Researcher: One glutamate stands out on this target. It sits on a strand, and three basic side chains and a tyrosine from the starting nanobody crowd around it. The target is a DUF3303 domain-containing protein from Mesorhizobium.
Target sequence: MLFFVIEDFRGCDRKEIYRRFRDRGRLKPDQLIVHHSWIAGDMSRCFLLVEADDVTLLQRWVIEWADLVEFEIVPVATSKDMVAALAGHL
Starting nanobody: QVQLVESGGGSVQAGGSLRLSCAASGYNFSDLKIAWFRQAPGKGDERVAVIVIINGRTNYADSVKGRFTISQDNAKNTVYLQMNSLKPEDTALYYCASKSLYSFTKYYPNWGQGTQVTVSS

Backbone model:
């Protein structure tokens, strides 16, 4: 199952994010797959496409970063896959 | 529904201290992320401190780092903001806000009424 994740760093010490990542890595479960990661040009946010079979994998990741990051998590599918899933139901 | 009640605001001279309290009710306290925001006249909201209740992790805005300390008392379902070395620039209406750690949105749905802090020079 795919999720689009927005990490908002505004209002926190962004140097702490880099220090924690340097020292401890991404702090995610191995089963949470990061397909892509983009950092905004002003370094204020990170945008990720992630995959998890279980929503609790996302929560295990969130609690490691919630002091630094405001998360927005959107379940997604490709437009093609969404159209295909609805084809027999329209 | 979480209810938040702030207390401890007031007036103090520069260099002084205040302690704000935010009492939470109506939800499992350990599931919360609680933050203090402040709004000064003519400025937008600033998140000054945050605490993640389940693991005790905290973060601070650069403007208050080293002067403010956020803490929790789980027996009282209460979060504190200890404000030391206060400056006139800290004058603002201070709000506590909470959200569930299980929420997918970045917005805080629960806010207290606000408590005024005034720092005179």
Which residue is it, and what surrounds it?

Modeller: It is target Glu70. Binder Lys33 (CDR1), Arg47 (framework) and Lys99 (CDR3) form salt bridges with it, and Tyr108 (CDR3) hydrogen-bonds to it. Nearby, the target offers a greasy patch around Val55, Ile63 and Ile73, plus acidic Asp8, Asp13, Glu64 and Asp67. Numbering simply counts along each chain, not by an antibody scheme. The structures, and every effect on binding I describe, come from a prediction model; none has been tested in a laboratory.

Researcher: Start in CDR2 with p.Val52His. Would it be worth keeping for binding?

Modeller: Val52 lies against target Ala66 and Asp67. No: binding is predicted to decline sharply, and the model finds no dependable pose, so there are no new contacts to read. Histidine is bulkier and more polar than valine, which may suit the spot beside Ala66 poorly. The parent sequence stays as it is.

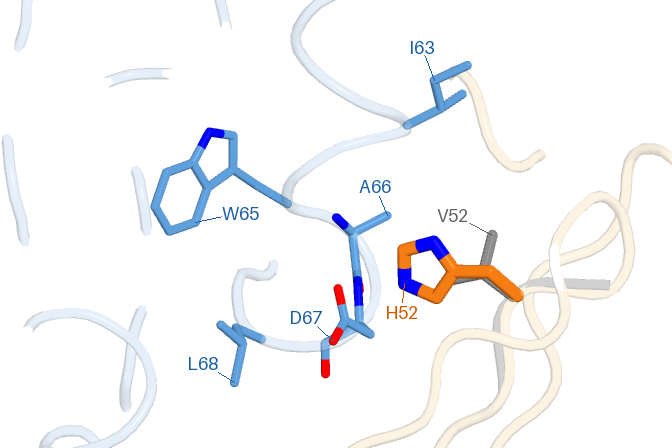
Binder p.Val52His laid onto the parent's pose, old side chain gray, new one orange, and target residues including Ala66 and Asp67 blue. In every panel, a dashed line is a polar contact in that particular model; the text follows the consensus of the predictions, so the two can differ.

Researcher: Next, p.Arg57Ser/p.Asn59Arg/p.Tyr108Asn. Harmful or helpful to the complex?

Modeller: Arg57 (CDR2) pairs with target Glu64 and covers Asp67, though Arg20 and Arg24 sit close with the same charge. Asn59 (CDR2) rests on Leu68, and Tyr108 touches Glu70. The mutant is predicted to be harmful, by a wide margin, with no trustworthy pose. Losing tyrosine's ring may contribute, but the three swaps can't be separated. The parent sequence is unchanged.

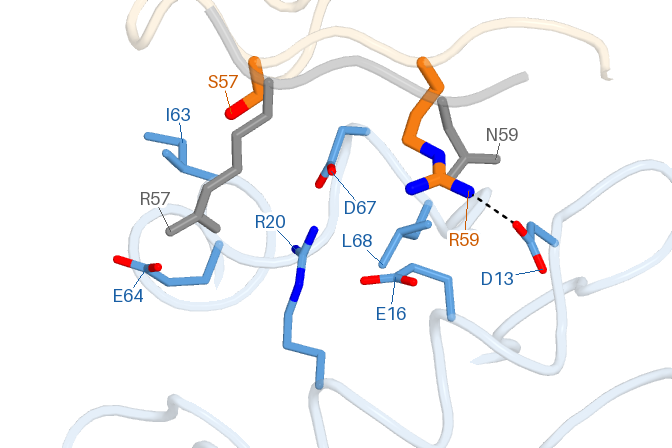
Binder p.Arg57Ser and p.Asn59Arg near target Glu64, Asp67 and Leu68.

Researcher: And p.Arg57His/p.Phe104Tyr/p.Lys106Asp? What is the effect on affinity?

Modeller: Besides Arg57, this changes two CDR3 residues. Phe104 covers target Val55, Ile73 and Pro75 and pairs backbone to backbone with Ile73. Lys106 forms a salt bridge with Asp8 and pairs with Phe71 through the backbone. Predicted affinity drops heavily, and the interface can't be modelled reliably. One plausible factor is that Asp106 would set a negative charge near negative Asp8. We keep the parent sequence.

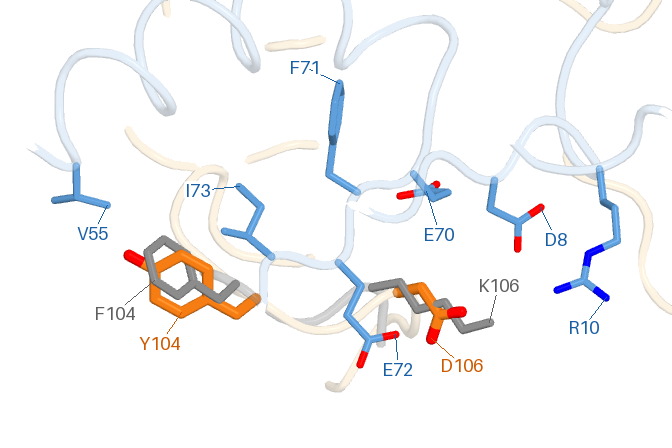
Binder p.Phe104Tyr and p.Lys106Asp near target Asp8, Phe71 and Ile73.

Researcher: Now a single swap in CDR2, p.Thr58Pro. Does it reduce binding?

Modeller: Thr58 only grazes target Asp67. No, predicted binding holds at about the same level. Pro58 grazes Asp67 too, so little changes at the contact, which probably explains the result. With no gain, the swap isn't carried forward.

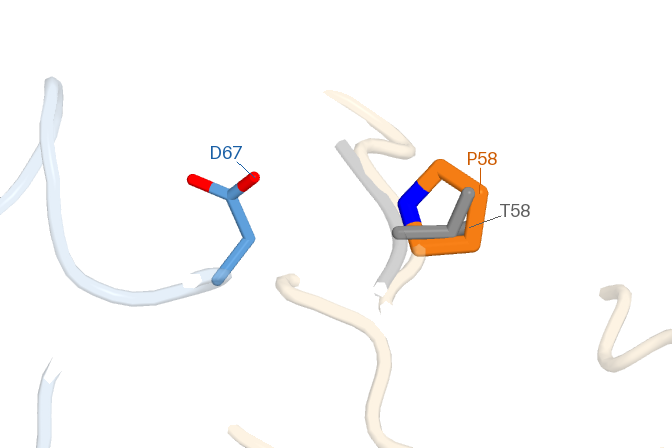
Binder p.Thr58Pro beside target Asp67.

Researcher: Same position, p.Thr58Ser. What happens to binding?

Modeller: The old residue is again Thr58, with its glancing contact to Asp67. Binding is predicted to improve. Ser58 touches Asp67 no more than threonine did, but neighbouring Asn59 now hydrogen-bonds to Asp67, which may be the source of the gain. Lys65 also comes near like-charged Arg19. This mutant becomes the parent sequence.

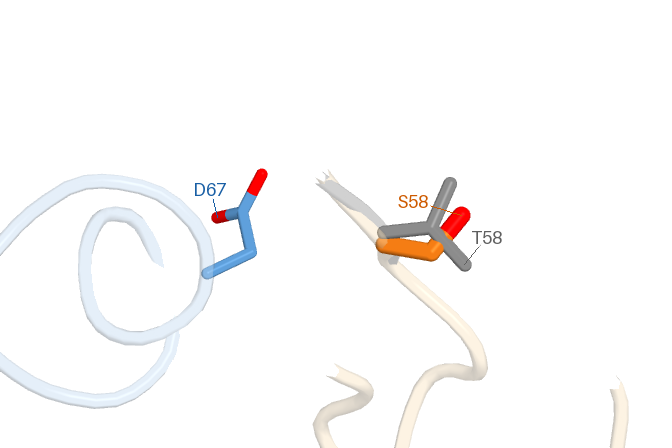
Binder p.Thr58Ser beside target Asp67.

Researcher: From there, p.Val50Phe/p.Leu101Arg/p.Phe104Trp. Worth keeping?

Modeller: Val50 (CDR2) rests on target Asp67, Leu101 (CDR3) on Ile63, and Phe104 on Phe3, Val55, Ile73 and Pro75. No, binding is predicted to fall a long way, without a credible pose. Arg101 would bring a charge to greasy Ile63, a likely but unisolated problem. The parent sequence stands.

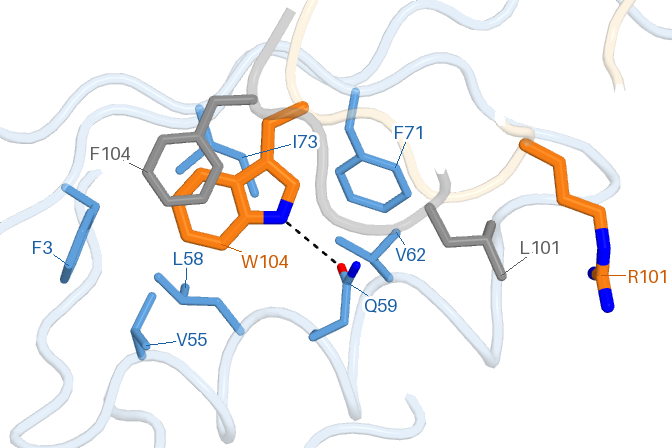
Binder p.Leu101Arg and p.Phe104Trp near target Phe3, Val55 and Ile73.

Researcher: Take p.Asn28Pro/p.Ser30Gly/p.Arg57Tyr/p.Phe104Leu. Harmful or helpful?

Modeller: Asn28 and Ser30, in CDR1, have no lasting target contact; Arg57 and Phe104 have the roles already described. Harmful, the model predicts, and strongly so. Tyr57 still covers Glu64 and Asp67 and hydrogen-bonds to Glu64 and Arg24, while Lys106 now rests on Glu70. Leu104, however, keeps only Ile73. Leucine is smaller than phenylalanine and may cover too little greasy surface, though four swaps came together. The parent sequence remains.

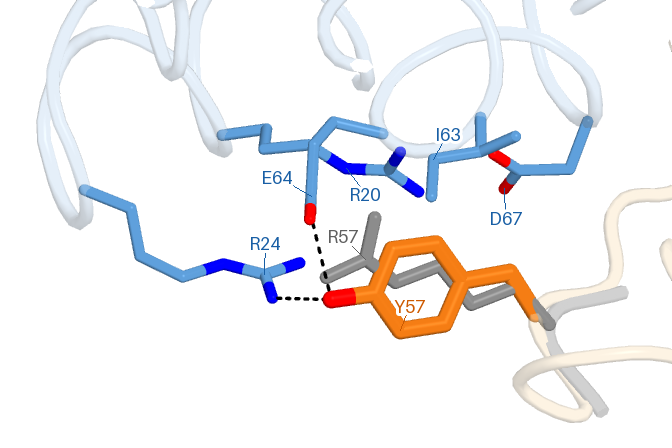
Binder p.Arg57Tyr near target Arg24, Glu64 and Asp67.

Researcher: How does p.Asn55Val/p.Asn59Lys/p.Tyr108Arg affect affinity?

Modeller: Asn55 (CDR2) uses its side chain to hydrogen-bond to the backbone of target Ile63. Asn59 bonds to Asp67 and touches Leu68, and Tyr108 meets Glu70. Affinity is predicted to decrease greatly, and no pose can be relied on. Valine's side chain can't make a hydrogen bond like Asn55's, which may be part of the cost. The parent sequence is kept.

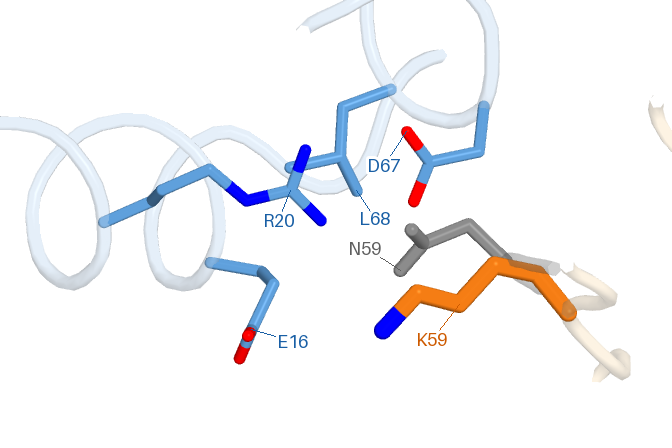
Binder p.Asn59Lys near target Asp67 and Leu68.

Researcher: Consider p.Leu101Phe by itself. Does it reduce binding?

Modeller: Leu101 lies on target Ile63. No, binding is predicted to hold, roughly unchanged. Phe101 stays on Ile63, while Phe104 loses its touch on Pro75. One greasy side chain replaces another, which may be why so little moves. The swap isn't adopted here.

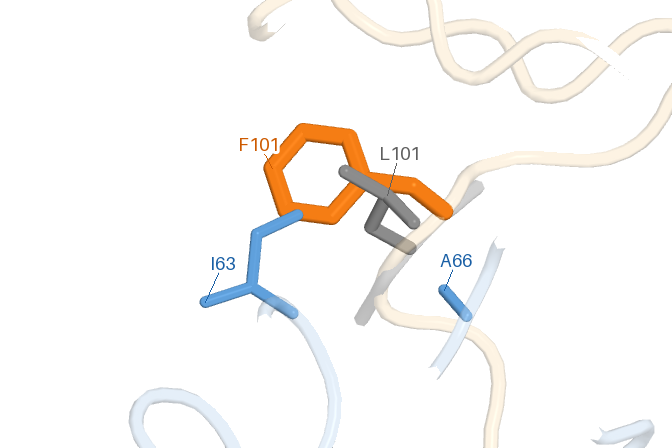
Binder p.Leu101Phe near target Ile63 and Ala66.

Researcher: What happens with p.Ser58Lys/p.Lys99Ile/p.Leu101Asn?

Modeller: Ser58 grazes target Asp67, Lys99 forms a salt bridge with Glu70, and Leu101 covers Ile63. Binding is predicted to get much weaker, and the model can't place the mutant with confidence. Polar Asn101 is probably a poorer partner for Ile63 than leucine, but the swaps aren't separated. The parent sequence stays.

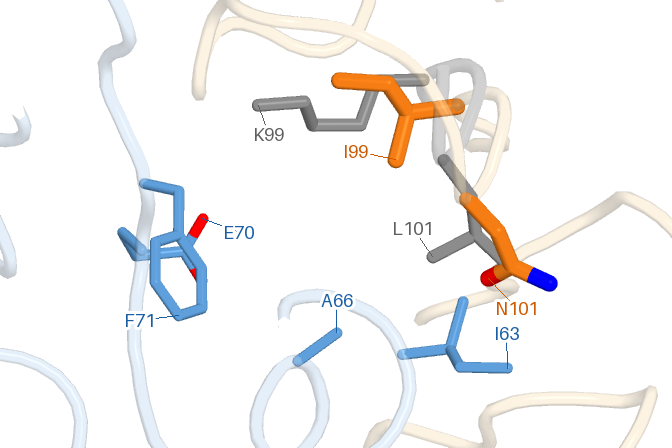
Binder p.Lys99Ile and p.Leu101Asn near target Ile63 and Glu70.

Researcher: Next, p.Arg57Leu/p.Asn59Tyr/p.Tyr102Lys. Worth keeping?

Modeller: Arg57 pairs with target Glu64, Asn59 bonds to Asp67, and Tyr102 (CDR3) rests on Gln59. Yes, binding is predicted to improve. Leu57 still covers Glu64 and Asp67 without the salt bridge, and Lys102 stays on Gln59. Tyr59 reaches Cys12, Asp67 and Leu68, and its side chain hydrogen-bonds to the backbone of Asp13. Ile54 gains Ile63, while Lys65 and Lys99 lose their salt bridges to Asp13 and Glu70. Tyrosine's larger surface may outweigh those losses, though the trio shares the credit. All three swaps join the parent sequence.

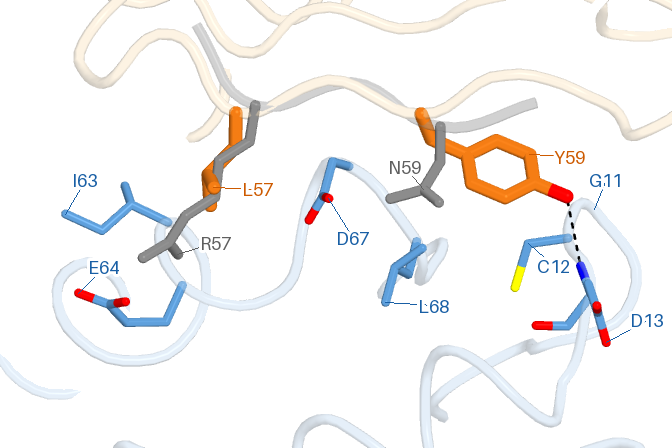
Binder p.Arg57Leu and p.Asn59Tyr near target Cys12, Asp13, Glu64 and Asp67.

Researcher: Now p.Lys106Ser alone. Harmful or helpful?

Modeller: Lys106 pairs with target Asp8 and, through its backbone, with Phe71. The swap is predicted to be harmful. Ser106 merely skims Glu70, Phe71 and Glu72. Leu101 gains Ala66 and a backbone hydrogen bond to Gln59, but Lys102 leaves Gln59 and Phe104 leaves Phe3. Serine has no charge to answer Asp8, the likeliest reason. The parent sequence is unchanged.

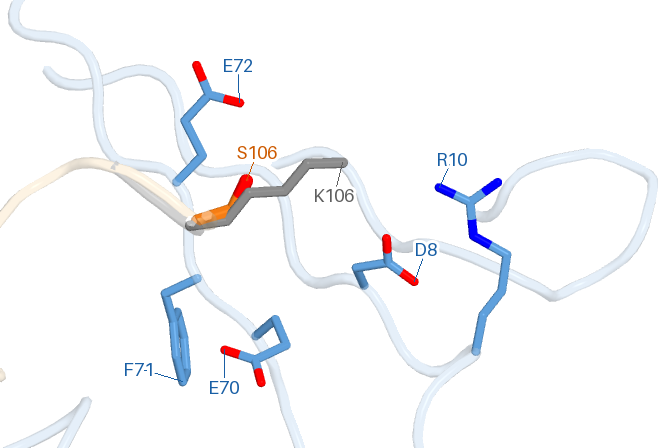
Binder p.Lys106Ser near target Asp8, Phe71 and Glu72.

Researcher: And the effect of p.Ile54Asn/p.Leu101Ile/p.Phe104Trp/p.Thr105Gly on affinity?

Modeller: Ile54 (CDR2) covers target Ile63, Leu101 brushes the same area, Phe104 holds the greasy patch, and Thr105 (CDR3) grazes Phe71. Affinity is predicted to fall steeply, with no usable pose. Polar Asn54 may suit Ile63 poorly, but nothing here isolates it. We stay with the parent sequence.

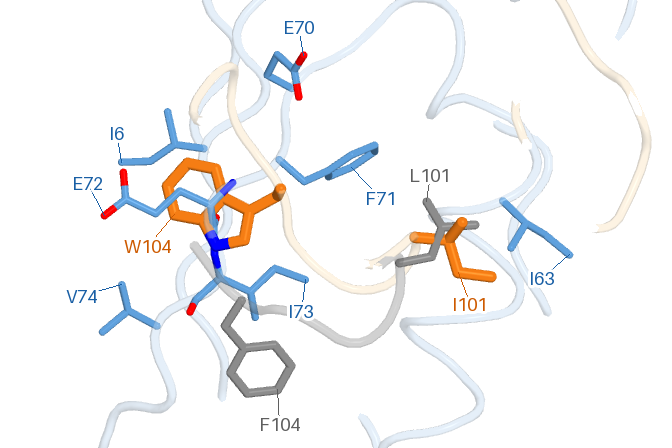
Binder p.Leu101Ile and p.Phe104Trp laid onto the parent's pose, near target Ile63, Phe71 and Ile73.

Researcher: Back to one position with p.Lys106Asn. Does it reduce binding?

Modeller: The residue replaced is again Lys106, partner of target Asp8 and Phe71. Yes, it is predicted to reduce binding. Asn106 only skims Phe71 and Glu72. Leu101 gains the same contacts as with serine, but Lys102 loses Gln59, and Phe104 loses Phe3 and Pro75. Asparagine is polar yet uncharged, so the missing positive charge again looks like the likely cause. The parent sequence holds.

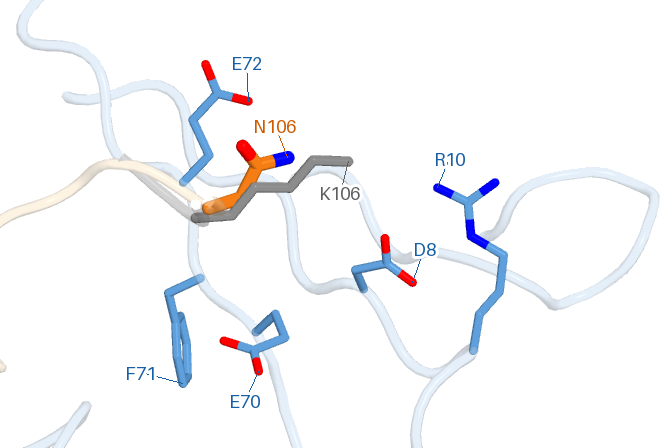
Binder p.Lys106Asn near target Asp8, Phe71 and Glu72.

Researcher: What happens if we go with p.Ile54Thr/p.Leu57Ile/p.Tyr59Leu/p.Phe104Leu?

Modeller: Ile54 sits on target Ile63, Leu57 on Glu64 and Asp67, Tyr59 on Cys12, Asp67 and Leu68, and Phe104 on the greasy patch. Binding is predicted to weaken severely, and the pose can't be trusted. Leu59 can't replace the hydrogen bond from tyrosine's side chain to Asp13, one possible reason among four swaps. None is kept.

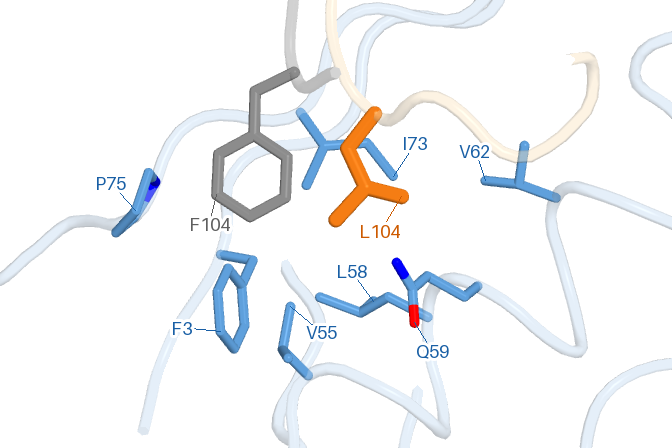
Binder p.Phe104Leu near target Phe3, Val55, Ile73 and Pro75.

Researcher: Would p.Lys33Arg/p.Val52Leu/p.Leu101Ile/p.Phe104Tyr be worth keeping?

Modeller: Lys33 pairs with target Glu70, covers Ala66, and hydrogen-bonds through its side chain to the backbones of Ala66 and Val69. Val52 rests on Ala66 and Asp67, Leu101 brushes Ile63, and Phe104 fills its usual role. No, binding is predicted to decline by a large margin, with no firm pose. Arg33 keeps the positive charge, so lost charge doesn't explain it, and the contacts don't identify a culprit. The parent sequence stays.

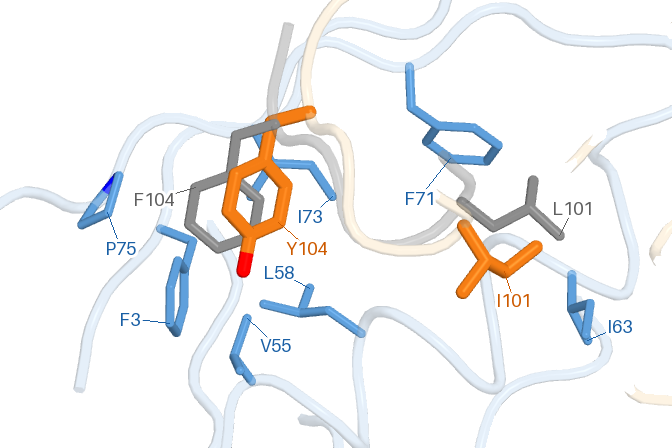
Binder p.Leu101Ile and p.Phe104Tyr near target Val55, Ile63 and Ile73.

Researcher: Then p.Asp31Glu/p.Leu101Phe/p.Tyr107Gly/p.Pro109Ser. Harmful or helpful?

Modeller: Asp31 (CDR1) and Tyr107 and Pro109 (CDR3) have no steady target contact; Leu101 brushes Gln59, Val62, Ile63 and Ala66. Helpful, by prediction. Phe101 now sits firmly on Gln59 and Ile63, and the backbone of Gly107 hydrogen-bonds to Glu70, though Tyr108 no longer rests there. The larger ring at 101 may help, but the same swap alone was neutral in an earlier background, so the credit stays shared. All four swaps enter the parent sequence.

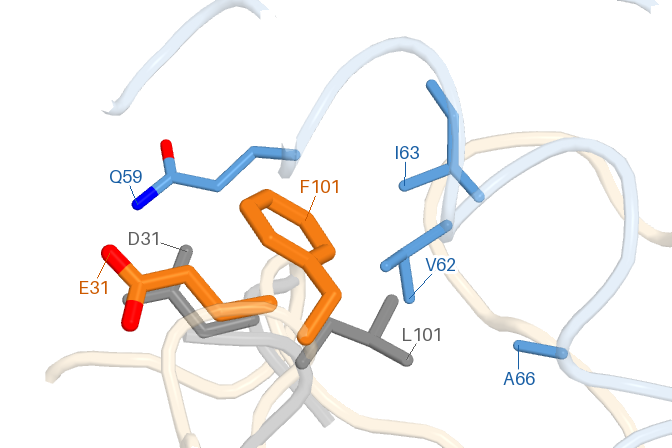
Binder p.Asp31Glu and p.Leu101Phe, with target Gln59, Ile63 and Ala66.

Researcher: Evaluate p.Leu57Arg/p.Ser58Thr/p.Tyr59Asn/p.Phe101Leu, which restores four starting residues.

Modeller: Leu57 covers target Glu64 and Asp67, Ser58 grazes Asp67, Tyr59 spans Cys12 to Leu68, and Phe101 holds Gln59 and Ile63. Affinity is predicted to decrease greatly. Arg57 regains its salt bridge with Glu64, but also its like-charged neighbours Arg20 and Arg24. Thr58 still grazes Asp67, and Val50 gains it. Asn59 keeps only Asp67 and Leu68, Leu101 shifts to Ala66, and Arg47 loses its hydrogen bond to the Gly11 backbone. Smaller side chains at 59 and 101 may cover too little. The parent sequence stands.

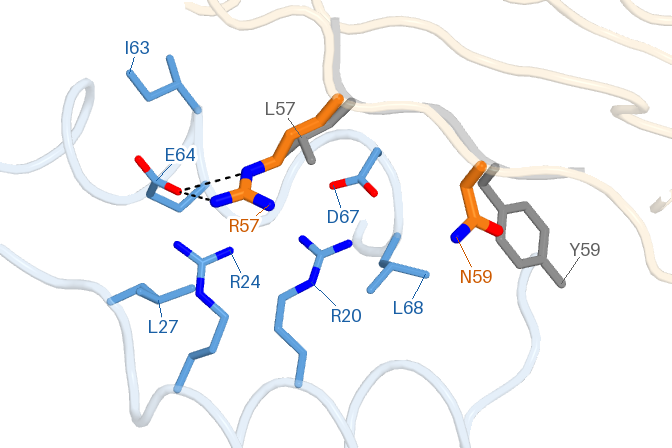
Binder p.Leu57Arg and p.Tyr59Asn near target Arg20, Glu64, Asp67 and Leu68.

Researcher: And p.Leu57Arg/p.Tyr59Asn/p.Phe101Leu/p.Gly107Asp? Does it reduce binding?

Modeller: Three of the old residues are the ones just described; the fourth, Gly107, hydrogen-bonds to target Glu70 through its backbone. Yes, binding is predicted to drop. Arg57 pairs with Glu64, Asn59 bonds to Asp67, Lys65 pairs with Asp13, Val50 gains Asp67, and Lys106 regains its backbone pairing with Phe71. Leu101 keeps only a backbone hydrogen bond to Gln59, and Asp107 makes no steady contact. The added polar contacts apparently don't repay the lost greasy and aromatic cover. The parent sequence isn't replaced.

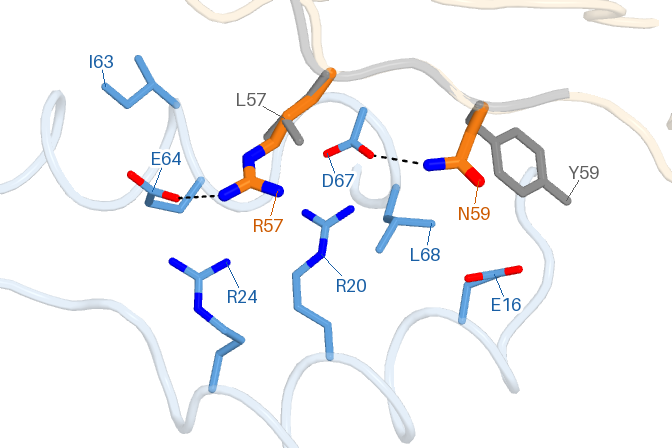
Binder p.Leu57Arg and p.Tyr59Asn near target Glu64, Asp67 and Leu68.

Researcher: So which design finishes best?

Modeller: The mutant that brought in Phe101 and Gly107, built on the earlier gains at 57, 58, 59 and 102. It is predicted to bind far better than the starting nanobody, with a confidently modelled interface.
Final sequence: QVQLVESGGGSVQAGGSLRLSCAASGYNFSELKIAWFRQAPGKGDERVAVIVIINGLSYYADSVKGRFTISQDNAKNTVYLQMNSLKPEDTALYYCASKSFKSFTKGYSNWGQGTQVTVSS

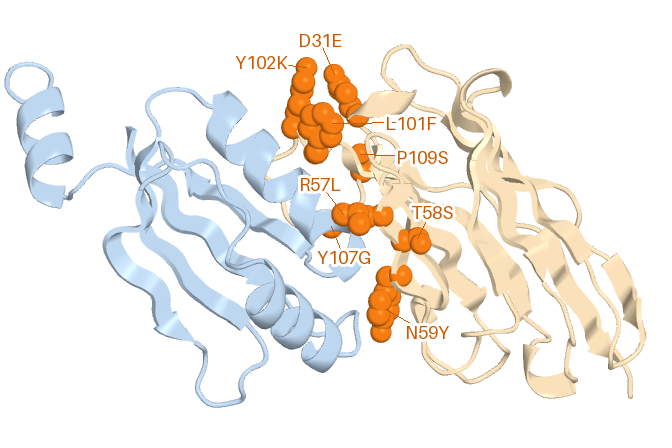
The whole final complex, target pale blue and binder pale orange, with side chains that differ from the start as orange spheres.

Researcher: What does this target want from a binder?

Modeller: The predictions favor a greasy core ringed by positive charge. Position 106 gives the clearest lesson: keep lysine facing Asp8, since serine and asparagine each cost binding alone, and aspartate appears only in a failed group. Lys33 and Lys99 suit Glu70, though their replacements were never tested singly.

At 52, small, greasy valine is favored beside Ala66; histidine alone is very costly. Phe104 is best left in place over Val55 and Ile73, as tyrosine, tryptophan and leucine all appear in losing groups, never alone. Position 101 favors a greasy side chain on Ile63, with phenylalanine in the best design; arginine and asparagine occur only in failures. Ile54 also suits Ile63, and Asn55 suits its backbone.

Leu57 and Tyr59 look good together over Glu64, Asp67 and Leu68, but their separate shares are unknown. Position 58 favors small serine, while Gly107 offers a backbone bond to Glu70. What to avoid is acid near Asp8, polar or charged groups against Ile63, and trading broad contact for one more salt bridge.